# What Does This Surface Want? A Minibinder on an AsnC-Type Domain

Start with one leucine. It sits on the target just where an edge strand gives way to a loop, a greasy side chain at the rim of the site, and several binder residues crowd around it. Next to it, a helix offers a very different surface of serine, lysine, aspartate and arginine. How does one small protein satisfy both?

The target is an HTH asnC-type domain-containing protein from Bdellovibrionales; domains of this type are best known from bacterial regulators that bind DNA. The sequence used here is:

Target: MTLDDVDRKILSLLKEDARLQYAEIGKKVNLSAPAVHARVKKMETNGIIKRYTIDMEPEPLGASLCAFVRIAKSKGTSASIAHHFKKIKQIEECHGVAGEDCIYIKLRTQSTNELSKLIDEIRSIEGVDRTVTVVVLETHFERGLQA

The leucine is Leu137. The strand before it runs from Asp129 to Val136, and the neighboring helix carries Thr112, Leu115, Ser116, Lys117, Ile119, Asp120 and Arg123.

The binder is a 70-residue minibinder, and it begins as this baseline:

Starting design: PSQFERLERRYGERLRALTPSARRVALRRLREAAAEYSSPRHLNLIADTVLDFLARHGPPPVVEVEFAAQ

Modelled complex:
Amino acid sequence: MTLDDVDRKILSLLKEDARLQYAEIGKKVNLSAPAVHARVKKMETNGIIKRYTIDMEPEPLGASLCAFVRIAKSKGTSASIAHHFKKIKQIEECHGVAGEDCIYIKLRTQSTNELSKLIDEIRSIEGVDRTVTVVVLETHFERGLQA
Amino acid sequence: PSQFERLERRYGERLRALTPSARRVALRRLREAAAEYSSPRHLNLIADTVLDFLARHGPPPVVEVEFAAQ
């Protein structure tokens, strides 16, 4: 599927507010509500729109401490280790990366004590060797993919 | 008193609870943090993290912790 400029504008509007009605979107892109609906449906069926979610503030959820962890594996594949990470709700990103430290994760916890315990849990997974935890002192901004 | 001296006083009991090798690492890390960062909030977060990690995992290299602004 190839996206045109109207499709990209629809995606941008929905990214800012997924509750917009198609008639409201149509006014901004000069299309009828049924025409917007057809474009959105096509993007959903083609997997361009993966899901609708919400953004949440971490602090009220007891998740104010953010860290990245670089993981050296001793055995196995990054995919097998990542499978175990999917079960840990505090881990929100897991990437296989090039280089000596081959797995890079992003996580959130409620305290430094809970962070140290979570590192024990991560290291208990077979194939995980050395870890380097980079604690975030301040987040200047976070935003997802832009259309 | 210096930023390092303030940290050393604030965390004195936790520093004394460490093994001698872990305590040497902790003091080095707190001194480096005091030289690099001025925010009391950041310095306390660094100290809490360093002390919790050293108490649980011992000195590096197997488990290391670093700090960055994102």
């Amino acid at each position: 599927m190839t996206l045109d400029d109207v499709d990209r504008k629809i995606l941008s509007l929905l990214k800012e507010d997924a509750r917009l009605q198609y008639a409201e979107i149509g006014k901004k892109v000069n299309l009828s509500a049924p025409a917007v609906h057809a474009r959105v449906k096509k993007m959903e069926t083609n997997g361009i729109i993966k899901r609708y979610t919400i953004d949440m503030e971490p602090e009220p959820l007891g998740a104010s401490l953010c860290a990245f962890v670089r993981i050296a594996k001793s055995k196995g594949t990054s995919a097998s280790i990542a499978h175990h990470f999917k079960k840990i709700k505090q881990i929100e990103e897991c990437h296989g990366v090039a280089g000596e430290d081959c797995i890079y994760i992003k996580l959130r916890t409620q305290s430094t004590n809970e962070l140290s315990k979570l590192i024990d849990e991560i290291r208990s997974i077979e194939g995980v060797d050395r870890t380097v935890t980079v604690v975030v002192l301040e987040t200047h901004f976070e935003r997802g993919l832009q259309a | 008193p210096s930023q390092f001296e303030r940290l050393e006083r604030r965390y004195g009991e936790r520093l004394r609870a460490l093994t001698p090798s872990a305590r040497r690492v902790a003091l080095r890390r707190l001194r480096e943090a005091a030289a690099e960062y001025s925010s009391p909030r950041h310095l306390n977060l660094i100290a809490d993290t360093v002390l919790d990690f050293l108490a649980r995992h011992g000195p590096p290299p197997v488990v290391e912790v670093e700090f960055a602004a994102q």

Its third helix lies across the target's helix and strand, with binder Leu45 and Phe53 facing greasy ground and binder Arg56 pairing with target Asp120. Its first strand, residues 63 to 68, lines up beside the target's edge strand, backbone to backbone.

All the structures and binding outcomes described here are computed, and none has been measured. Each step mutates the current baseline, and a mutation is kept only if the result becomes the new baseline.

## 1. F53T

Q: Phe53 sits on the binder's third helix, facing the target. What happens when F53T swaps its aromatic ring for a small, polar side chain?

A: The variant scores far below the baseline, which stays as it is. Phe53 lies against target Leu115, Ser116, Ile119 and Thr133, a mostly greasy patch. With Thr53, the model no longer places the residue with any confidence. The likely reason is that threonine is too small and too polar to fill the space the ring occupied.

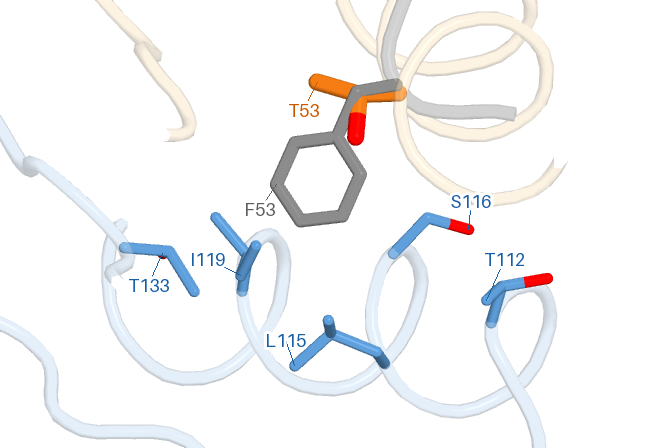
Close-up of F53T, with the old side chain in gray, the new one in orange and target residues Thr112, Leu115, Ser116, Ile119 and Thr133 in blue. Each close-up shows one of several predicted models, with close polar atoms joined by dashes; the description keeps to bonds found in a majority of the models.

## 2. F53W + A68G

Q: Suppose position 53 stays aromatic but grows, through F53W, while A68G trims a side chain on the binder's first strand. Does the pair help?

A: It scores far below the baseline, so neither mutation is kept. Phe53 gives up a well-defined place against Leu115, Ser116, Ile119 and Thr133 of the target, and Trp53 gets no reliable one in return. Ala68, which pairs through its backbone with target Val135 and Leu137, also loses its clear placement. Tryptophan may simply be too large here, but two mutations came together, and this step alone cannot divide the blame.

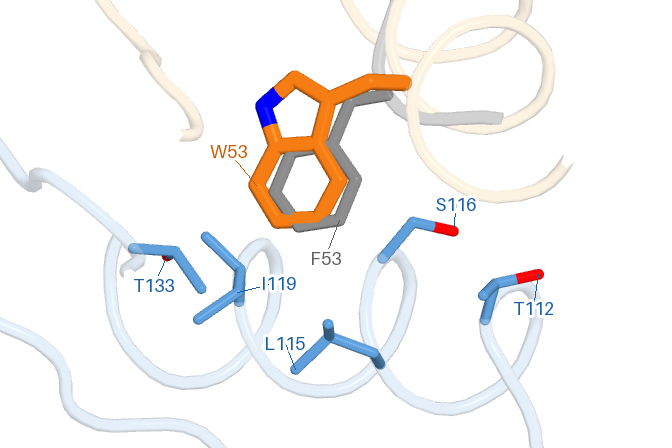
Close-up of F53W, with target residues Thr112, Leu115, Ser116, Ile119 and Thr133.

## 3. A68G

Q: What does A68G do by itself, on the same baseline?

A: It scores level with the baseline, which remains in place. The backbone pairing with target Val135 survives, while the pairing with Leu137 drops out. Ala68 meets the target through its backbone, so losing one methyl group plausibly costs little. The result also sheds light on the previous step: since A68G alone is nearly neutral, the large drop there points to F53W.

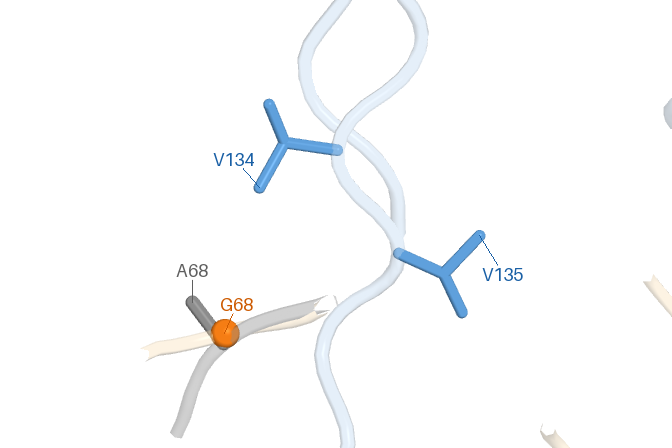
Close-up of A68G, with target residues Val134 and Val135.

## 4. L45Y

Q: Leu45, on the third helix, faces the target's strands. Can L45Y put a larger, partly polar ring there?

A: This variant lands far below the baseline, and Leu45 stays. The leucine nestles among target Leu65, Val135 and Leu137, all aliphatic. The model has no dependable placement for Tyr45. A plausible reading is that a hydroxyl-bearing ring is a poor match for such a greasy pocket.

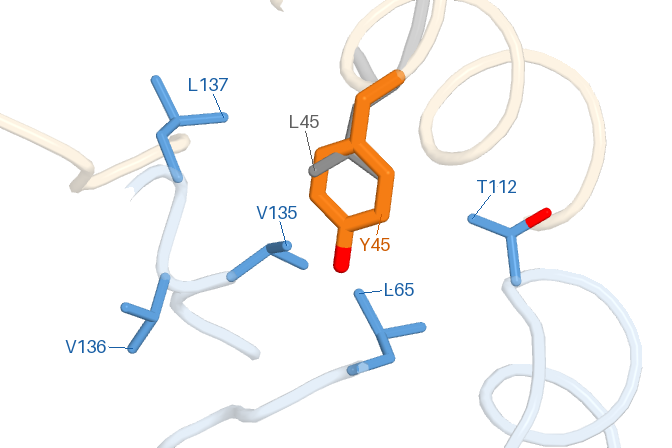
Close-up of L45Y, the variant laid onto the earlier design's pose, with target residues Leu65, Thr112, Val135, Val136 and Leu137.

## 5. D48E + F53H

Q: D48E lengthens an acidic side chain on the third helix, and F53H replaces the phenylalanine ring with a smaller, more polar one. How does the pair fare?

A: It scores below the baseline, and neither mutation is carried forward. Asp48 had rested against target Thr112, and Phe53 against Leu115, Ser116, Ile119 and Thr133. Both new residues lose a trustworthy position. Histidine's polarity is a likely handicap beside leucine and isoleucine, although the pairing leaves the share of D48E open.

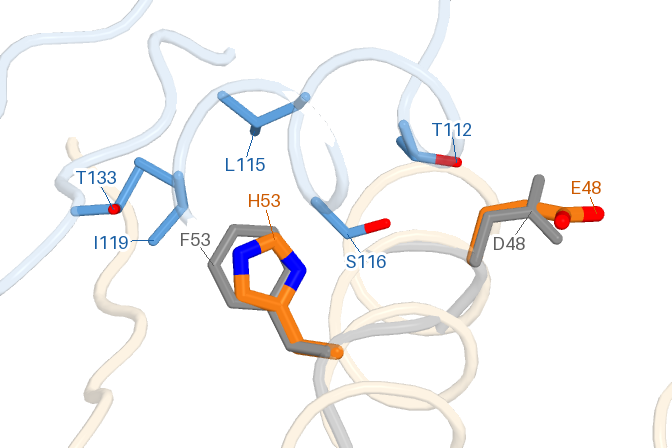
Close-up of F53H and D48E, with target residues Thr112, Leu115, Ser116, Ile119 and Thr133.

## 6. P60D

Q: Pro60 lies in the loop between the third helix and the first strand, with no lasting contact to the target. Does P60D matter at all?

A: It does: the variant scores far above the baseline and becomes the new one. Yet Asp60 makes no lasting contact with the target either. Nearby, the backbone of binder Val62 gains a hydrogen bond to target Arg123, while binder His57 no longer rests against Ser116. These changes look too small to explain so large a gain. One possible inference is that a negative charge is welcome in a loop near a basic arginine, even without touching it.

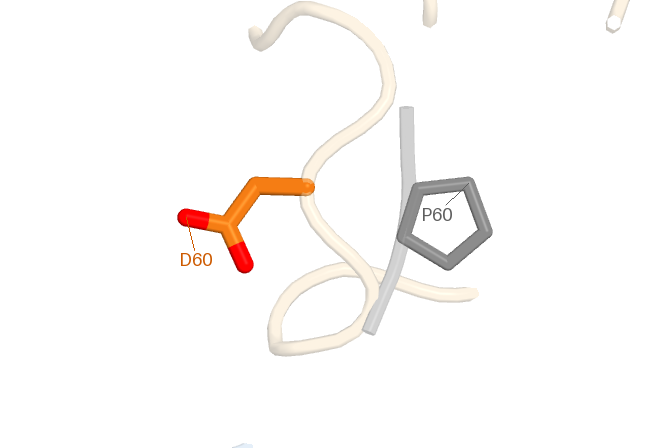
Close-up of P60D, where no target residue is close enough to be drawn.

## 7. L45I + D48E

Q: With Asp60 in the baseline, L45I reshapes an aliphatic side chain and D48E lengthens an acidic one, both on the third helix. What does the pair do?

A: Very little: it scores about the same, and the baseline is unchanged. Ile45 keeps its contact with target Leu137 but loses Leu65 and Val135. Glu48 still lies against Thr112, as Asp48 did. Isoleucine is as greasy as leucine, which may be why the site tolerates it despite the thinner contact. Glutamate at position 48 also appears tolerable in this company.

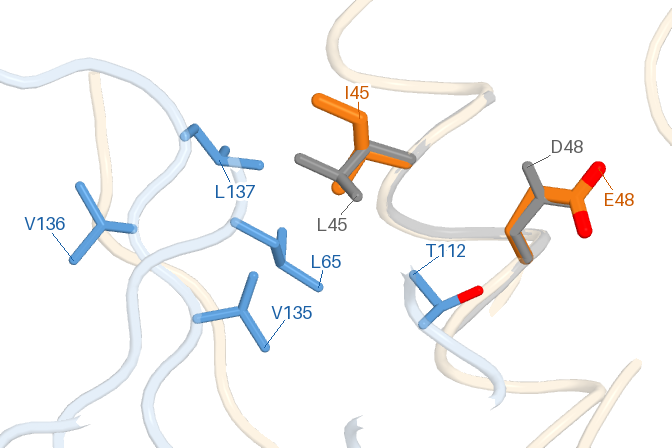
Close-up of L45I and D48E, with target residues Leu65, Thr112, Val135, Val136 and Leu137.

## 8. Y37F

Q: Tyr37 sits in a binder loop beside target Leu137. Does its hydroxyl matter, or only its ring? Y37F removes the hydroxyl and nothing else.

A: The score is level with the baseline, and Tyr37 is retained. Phe37 rests against Leu137 just as the tyrosine did. Elsewhere, binder His57 loses its contact with target Ile119, and Ala68 loses its backbone pairing with Val135. The ring seems to be the part that counts, which makes sense beside a leucine.

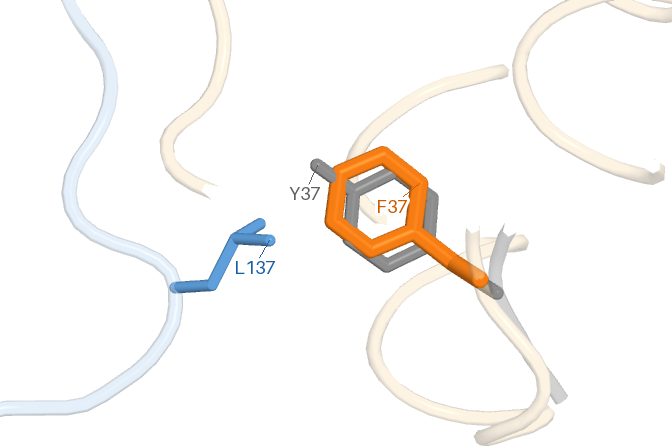
Close-up of Y37F, with target residue Leu137.

## 9. T49F + F53M

Q: Here T49F adds a large ring one helical turn before position 53, while F53M turns the phenylalanine into a flexible, greasy chain. Can the contact be shared out differently?

A: Not profitably. The pair scores far below the baseline, and both mutations are dropped. Phe49 reaches target Leu115, Thr133 and Val135 as well as the Thr112 that Thr49 already touched. Met53 keeps Ser116 and Ile119 but gives up Leu115 and Thr133. Farther along, binder Val62 loses its backbone hydrogen bond to Arg123, Val65 its contact with Thr133, and Glu66 its backbone pairing with Val135. The new bulk at position 49 may push the neighboring strand out of register with its partner, though the two mutations cannot be separated.

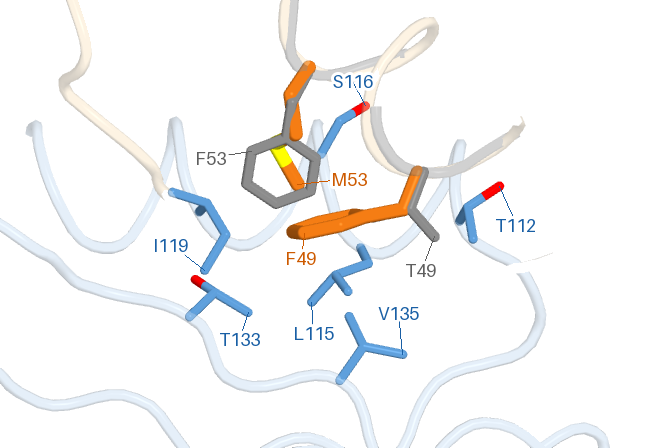
Close-up of F53M and T49F, with target residues Thr112, Leu115, Ser116, Ile119, Thr133 and Val135.

## 10. V62G + A69S

Q: Both mutations fall in loops flanking the first strand: V62G strips a side chain away just before it, and A69S adds a small hydroxyl just after it. What is the effect?

A: The pair scores above the baseline and replaces it. Gly62 keeps the backbone pairing with target Thr131 but loses the backbone hydrogen bond to Arg123. In its place, binder Asp60 now forms a salt bridge with that same arginine. Ser69 brushes lightly against Leu137, Glu138 and His140. There are small losses too, as Arg56 moves off Asp120 and His57 off Ile119. The new pairing of opposite charges is the most likely source of the gain, but which mutation brings it about remains unknown.

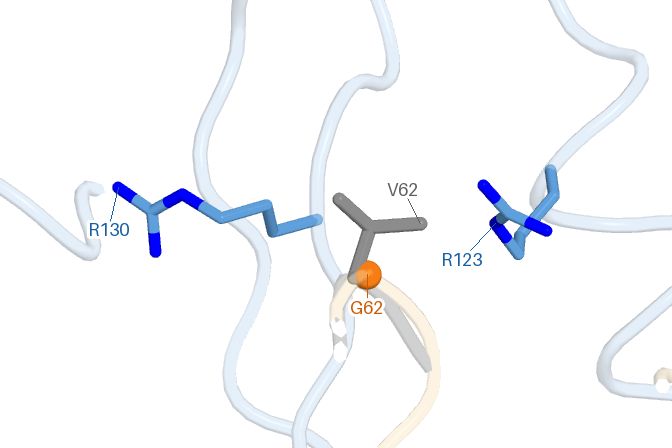
Close-up of V62G, with target residues Arg123 and Arg130.

## 11. D48E + H57F

Q: D48E returns, this time with H57F, which places a greasy ring at the end of the third helix. Does the combination pay?

A: Yes, it scores above the baseline, and both mutations are carried forward. His57 had a side-chain hydrogen bond to the backbone of target Ser116 and rested against Asp120. Phe57 gives up the hydrogen bond but lies against Ser116, Ile119 and Asp120. Glu48 keeps the old contact with Thr112. Binder Arg56 regains its salt bridge with Asp120, and Gln70 gains a hydrogen bond to Glu142. A greasy ring suits Ile119, which may account for part of the gain, though the two mutations are not tested apart.

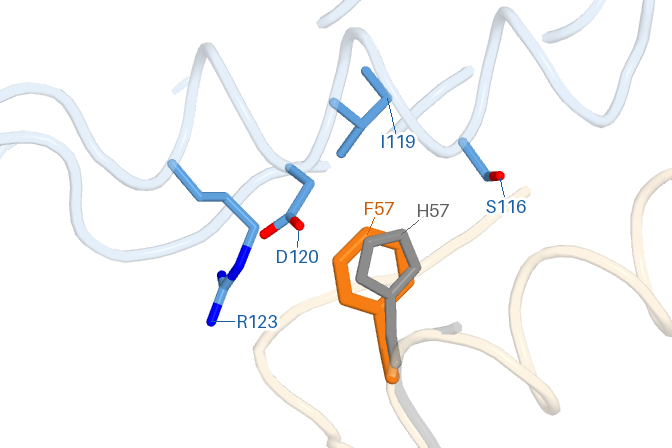
Close-up of H57F, with target residues Ser116, Ile119, Asp120 and Arg123.

## 12. E48S + A68I

Q: E48S shortens the new glutamate to a small polar residue, while A68I puts a bulky aliphatic side chain on the first strand. Is there anything to gain?

A: Nothing clear: the score matches the baseline, which stands. Ser48 still touches target Thr112. Ile68 keeps the backbone pairing with Val135 and Leu137 and adds contact with Val134. Against that, binder Gln70 loses its contacts with Phe68 and Val136 and its backbone pairing with Glu138. The gain and the losses may roughly cancel.

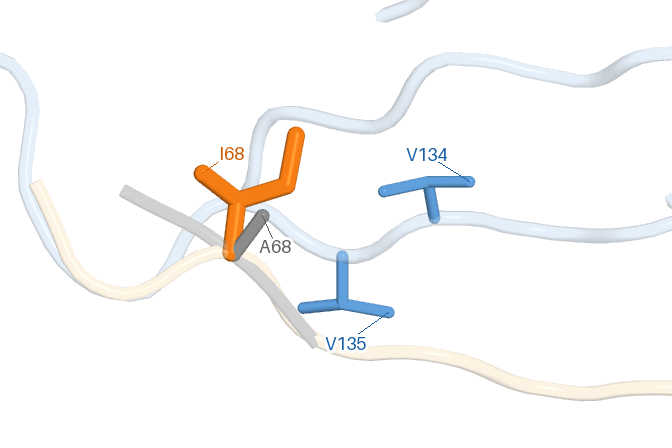
Close-up of A68I, with target residues Val134 and Val135.

## 13. I46F + V65T

Q: I46F enlarges a greasy residue on the third helix, and V65T makes one on the first strand more polar. How does the site respond?

A: The pair scores below the baseline, so both original residues stay. Ile46 had rested against target Leu137, but Phe46 holds no lasting contact. Thr65 grazes only Thr133, where Val65 also grazed Val135. Binder Arg41 gains a side-chain hydrogen bond to the backbone of Leu137, while Gln70 loses touch with Thr139 and Glu142. The phenylalanine may be too bulky to settle beside Leu137, but V65T could share the cost.

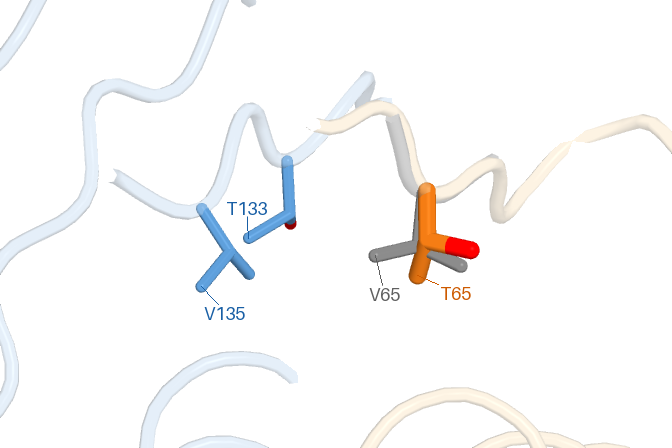
Close-up of V65T, with target residues Thr133 and Val135.

## 14. L45Y + F57Y

Q: What if two hydroxyls arrive together, through L45Y in the middle of the third helix and F57Y at its end?

A: The variant falls far below the baseline and is set aside. Tyr45 touches target Leu65, Thr112 and Leu137 but loses Val135. Tyr57 makes side-chain hydrogen bonds to the backbone of Ser116 and Asp120, yet it no longer lies against Ser116 or Ile119. Binder Arg56 also loses contact with Asp120, and Gln70 its hydrogen bond to Glu142. Polar groups seem a poor exchange for greasy contact here. L45Y alone was already costly on the starting design, so the part played by F57Y is uncertain.

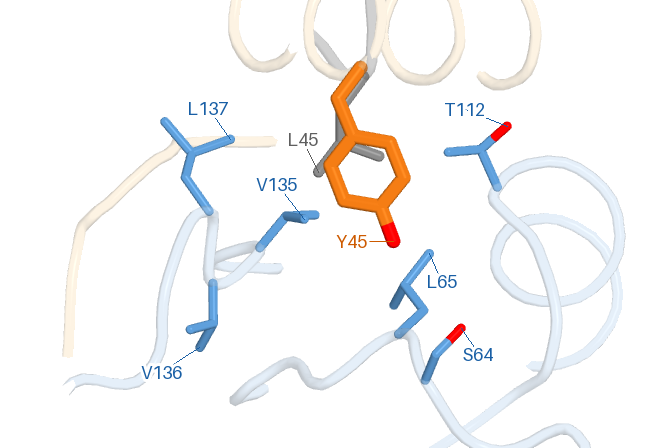
Close-up of L45Y, with target residues Ser64, Leu65, Thr112, Val135, Val136 and Leu137.

## 15. H42L + E64W

Q: H42L makes a helix residue near target Leu137 greasier, and E64W sets a large ring on the first strand. Both sound attractive on paper, but do they work?

A: Together they score below the baseline, which is unchanged. Leu42 still meets Leu137, and Trp64 keeps both the backbone pairing with Thr131 and Thr133 and the contact with Val132. The losses lie elsewhere: binder Leu45 moves away from Val135 and Leu137, and Gln70 loses its hydrogen bond to Glu142. Weaker greasy contact at Leu45 may explain the drop, but the contacts do not show which mutation causes it.

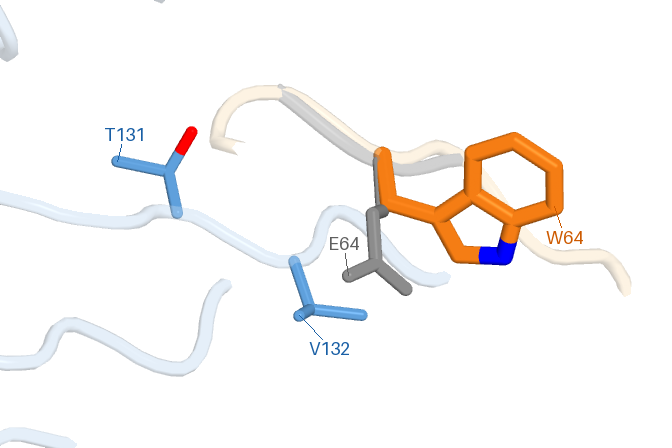
Close-up of E64W, with target residues Thr131 and Val132.

## 16. L45F + F53V

Q: L45F and F53V move the aromatic ring from one helix position to the other. Is the site indifferent to where the ring sits?

A: Far from it. The variant scores far below the baseline, and both mutations are rejected. Phe45 keeps Leu65, Val135 and Leu137 and adds Thr112. Val53, however, holds none of the target contacts that Phe53 made with Leu115, Ser116, Ile119 and Thr133. Valine is greasy but small, so it probably falls short of the patch. The cost of L45F itself is not isolated.

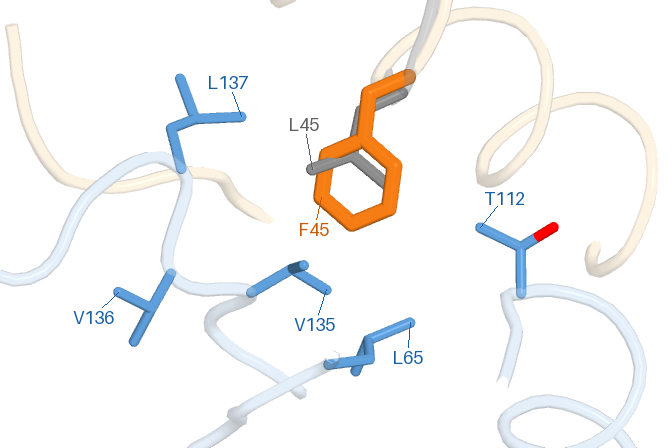
Close-up of L45F, with target residues Leu65, Thr112, Val135, Val136 and Leu137.

## 17. L45Y + S69M

Q: L45Y comes back once more, now alongside S69M, which gives the loop after the first strand a long, greasy side chain. Does the added reach compensate?

A: It does not: the score is far below the baseline, and neither mutation is kept. On contacts alone, this is surprising. Tyr45 touches Leu65, Thr112, Val135 and Leu137, more than Leu45 does, and Met69 lies against Leu137 and Glu138. The only listed loss is the hydrogen bond from binder Gln70 to Glu142. The contacts therefore do not explain the result, though burying a hydroxyl among aliphatic side chains remains a plausible cost.

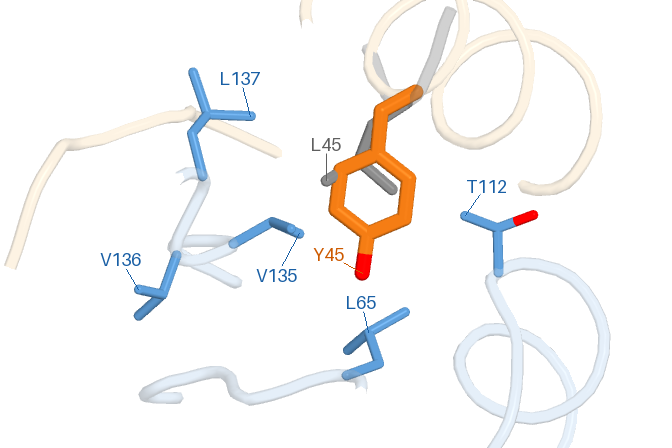
Close-up of L45Y, with target residues Leu65, Thr112, Val135, Val136 and Leu137.

## 18. Y37F + E66Q

Q: Y37F again removes a hydroxyl, and E66Q removes a negative charge from the first strand. Does the site notice?

A: Hardly. The score is level with the baseline, which holds. Phe37 still rests against target Leu137. Gln66 keeps its contact with Val132 and its backbone pairing with Thr133 and Val135. Some contacts fade at the strand's end, where Ala68 loses its pairing with Leu137 and Gln70 its contact with Phe68 and Val136. Position 66 appears to work mainly through its backbone, so the charge may matter little.

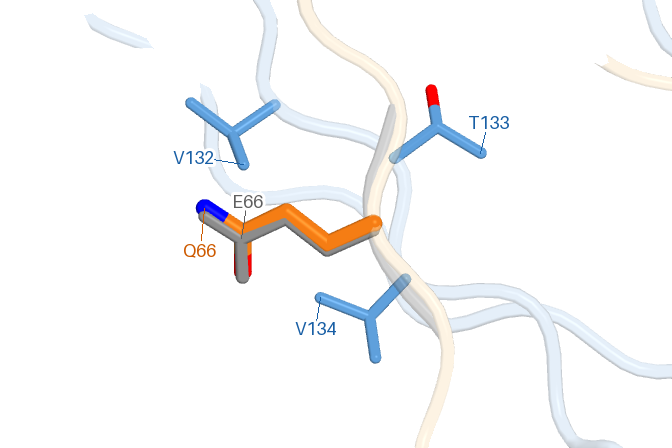
Close-up of E66Q, with target residues Val132, Thr133 and Val134.

## The best design

The baseline left standing is the overall best, and it scores far above the starting design. It carries five mutations: D48E + H57F + P60D + V62G + A69S.

Final design: PSQFERLERRYGERLRALTPSARRVALRRLREAAAEYSSPRHLNLIAETVLDFLARFGPDPGVEVEFASQ

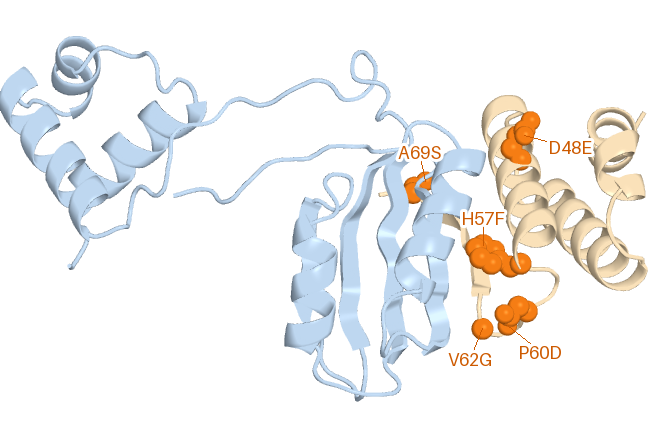
The whole final complex, with the target in pale blue, the binder in pale orange and the side chains that differ from the start shown as orange spheres.

## What this target wants from a binder

Which positions carry the interface? The predictions favor phenylalanine at position 53, against target Leu115, Ser116, Ile119 and Thr133. Every variant without it scores lower, whether the replacement is smaller, larger, more polar or more flexible, although only threonine was tried alone.

At position 45, facing Leu65, Val135 and Leu137, they favor an aliphatic side chain. Leucine serves well and isoleucine seems tolerable, while tyrosine is best avoided even when it appears to make more contacts. Phenylalanine there remains unresolved.

Around the target's helix, charge and grease work side by side. An aspartate at position 60 is strongly favored, and it later pairs with Arg123. Arg56 pairs with Asp120 and was never varied. Phenylalanine at position 57 looks promising beside Ile119, with the caution that it arrived together with D48E. The glycine at 62 and the serine at 69 likewise succeed only as a pair.

Along the first strand, the predictions favor keeping the backbone pairing with Thr131, Thr133 and Val135 intact. Side chains have some freedom there, as the near-neutral changes at 66 and 68 suggest. Near Leu137, an aromatic ring at position 37 is enough, with or without its hydroxyl.

What should be avoided? Chiefly, polar groups pushed into the greasy center, and extra bulk on the helix that disturbs neighboring contacts. A longer list of contacts is no guarantee of a better prediction.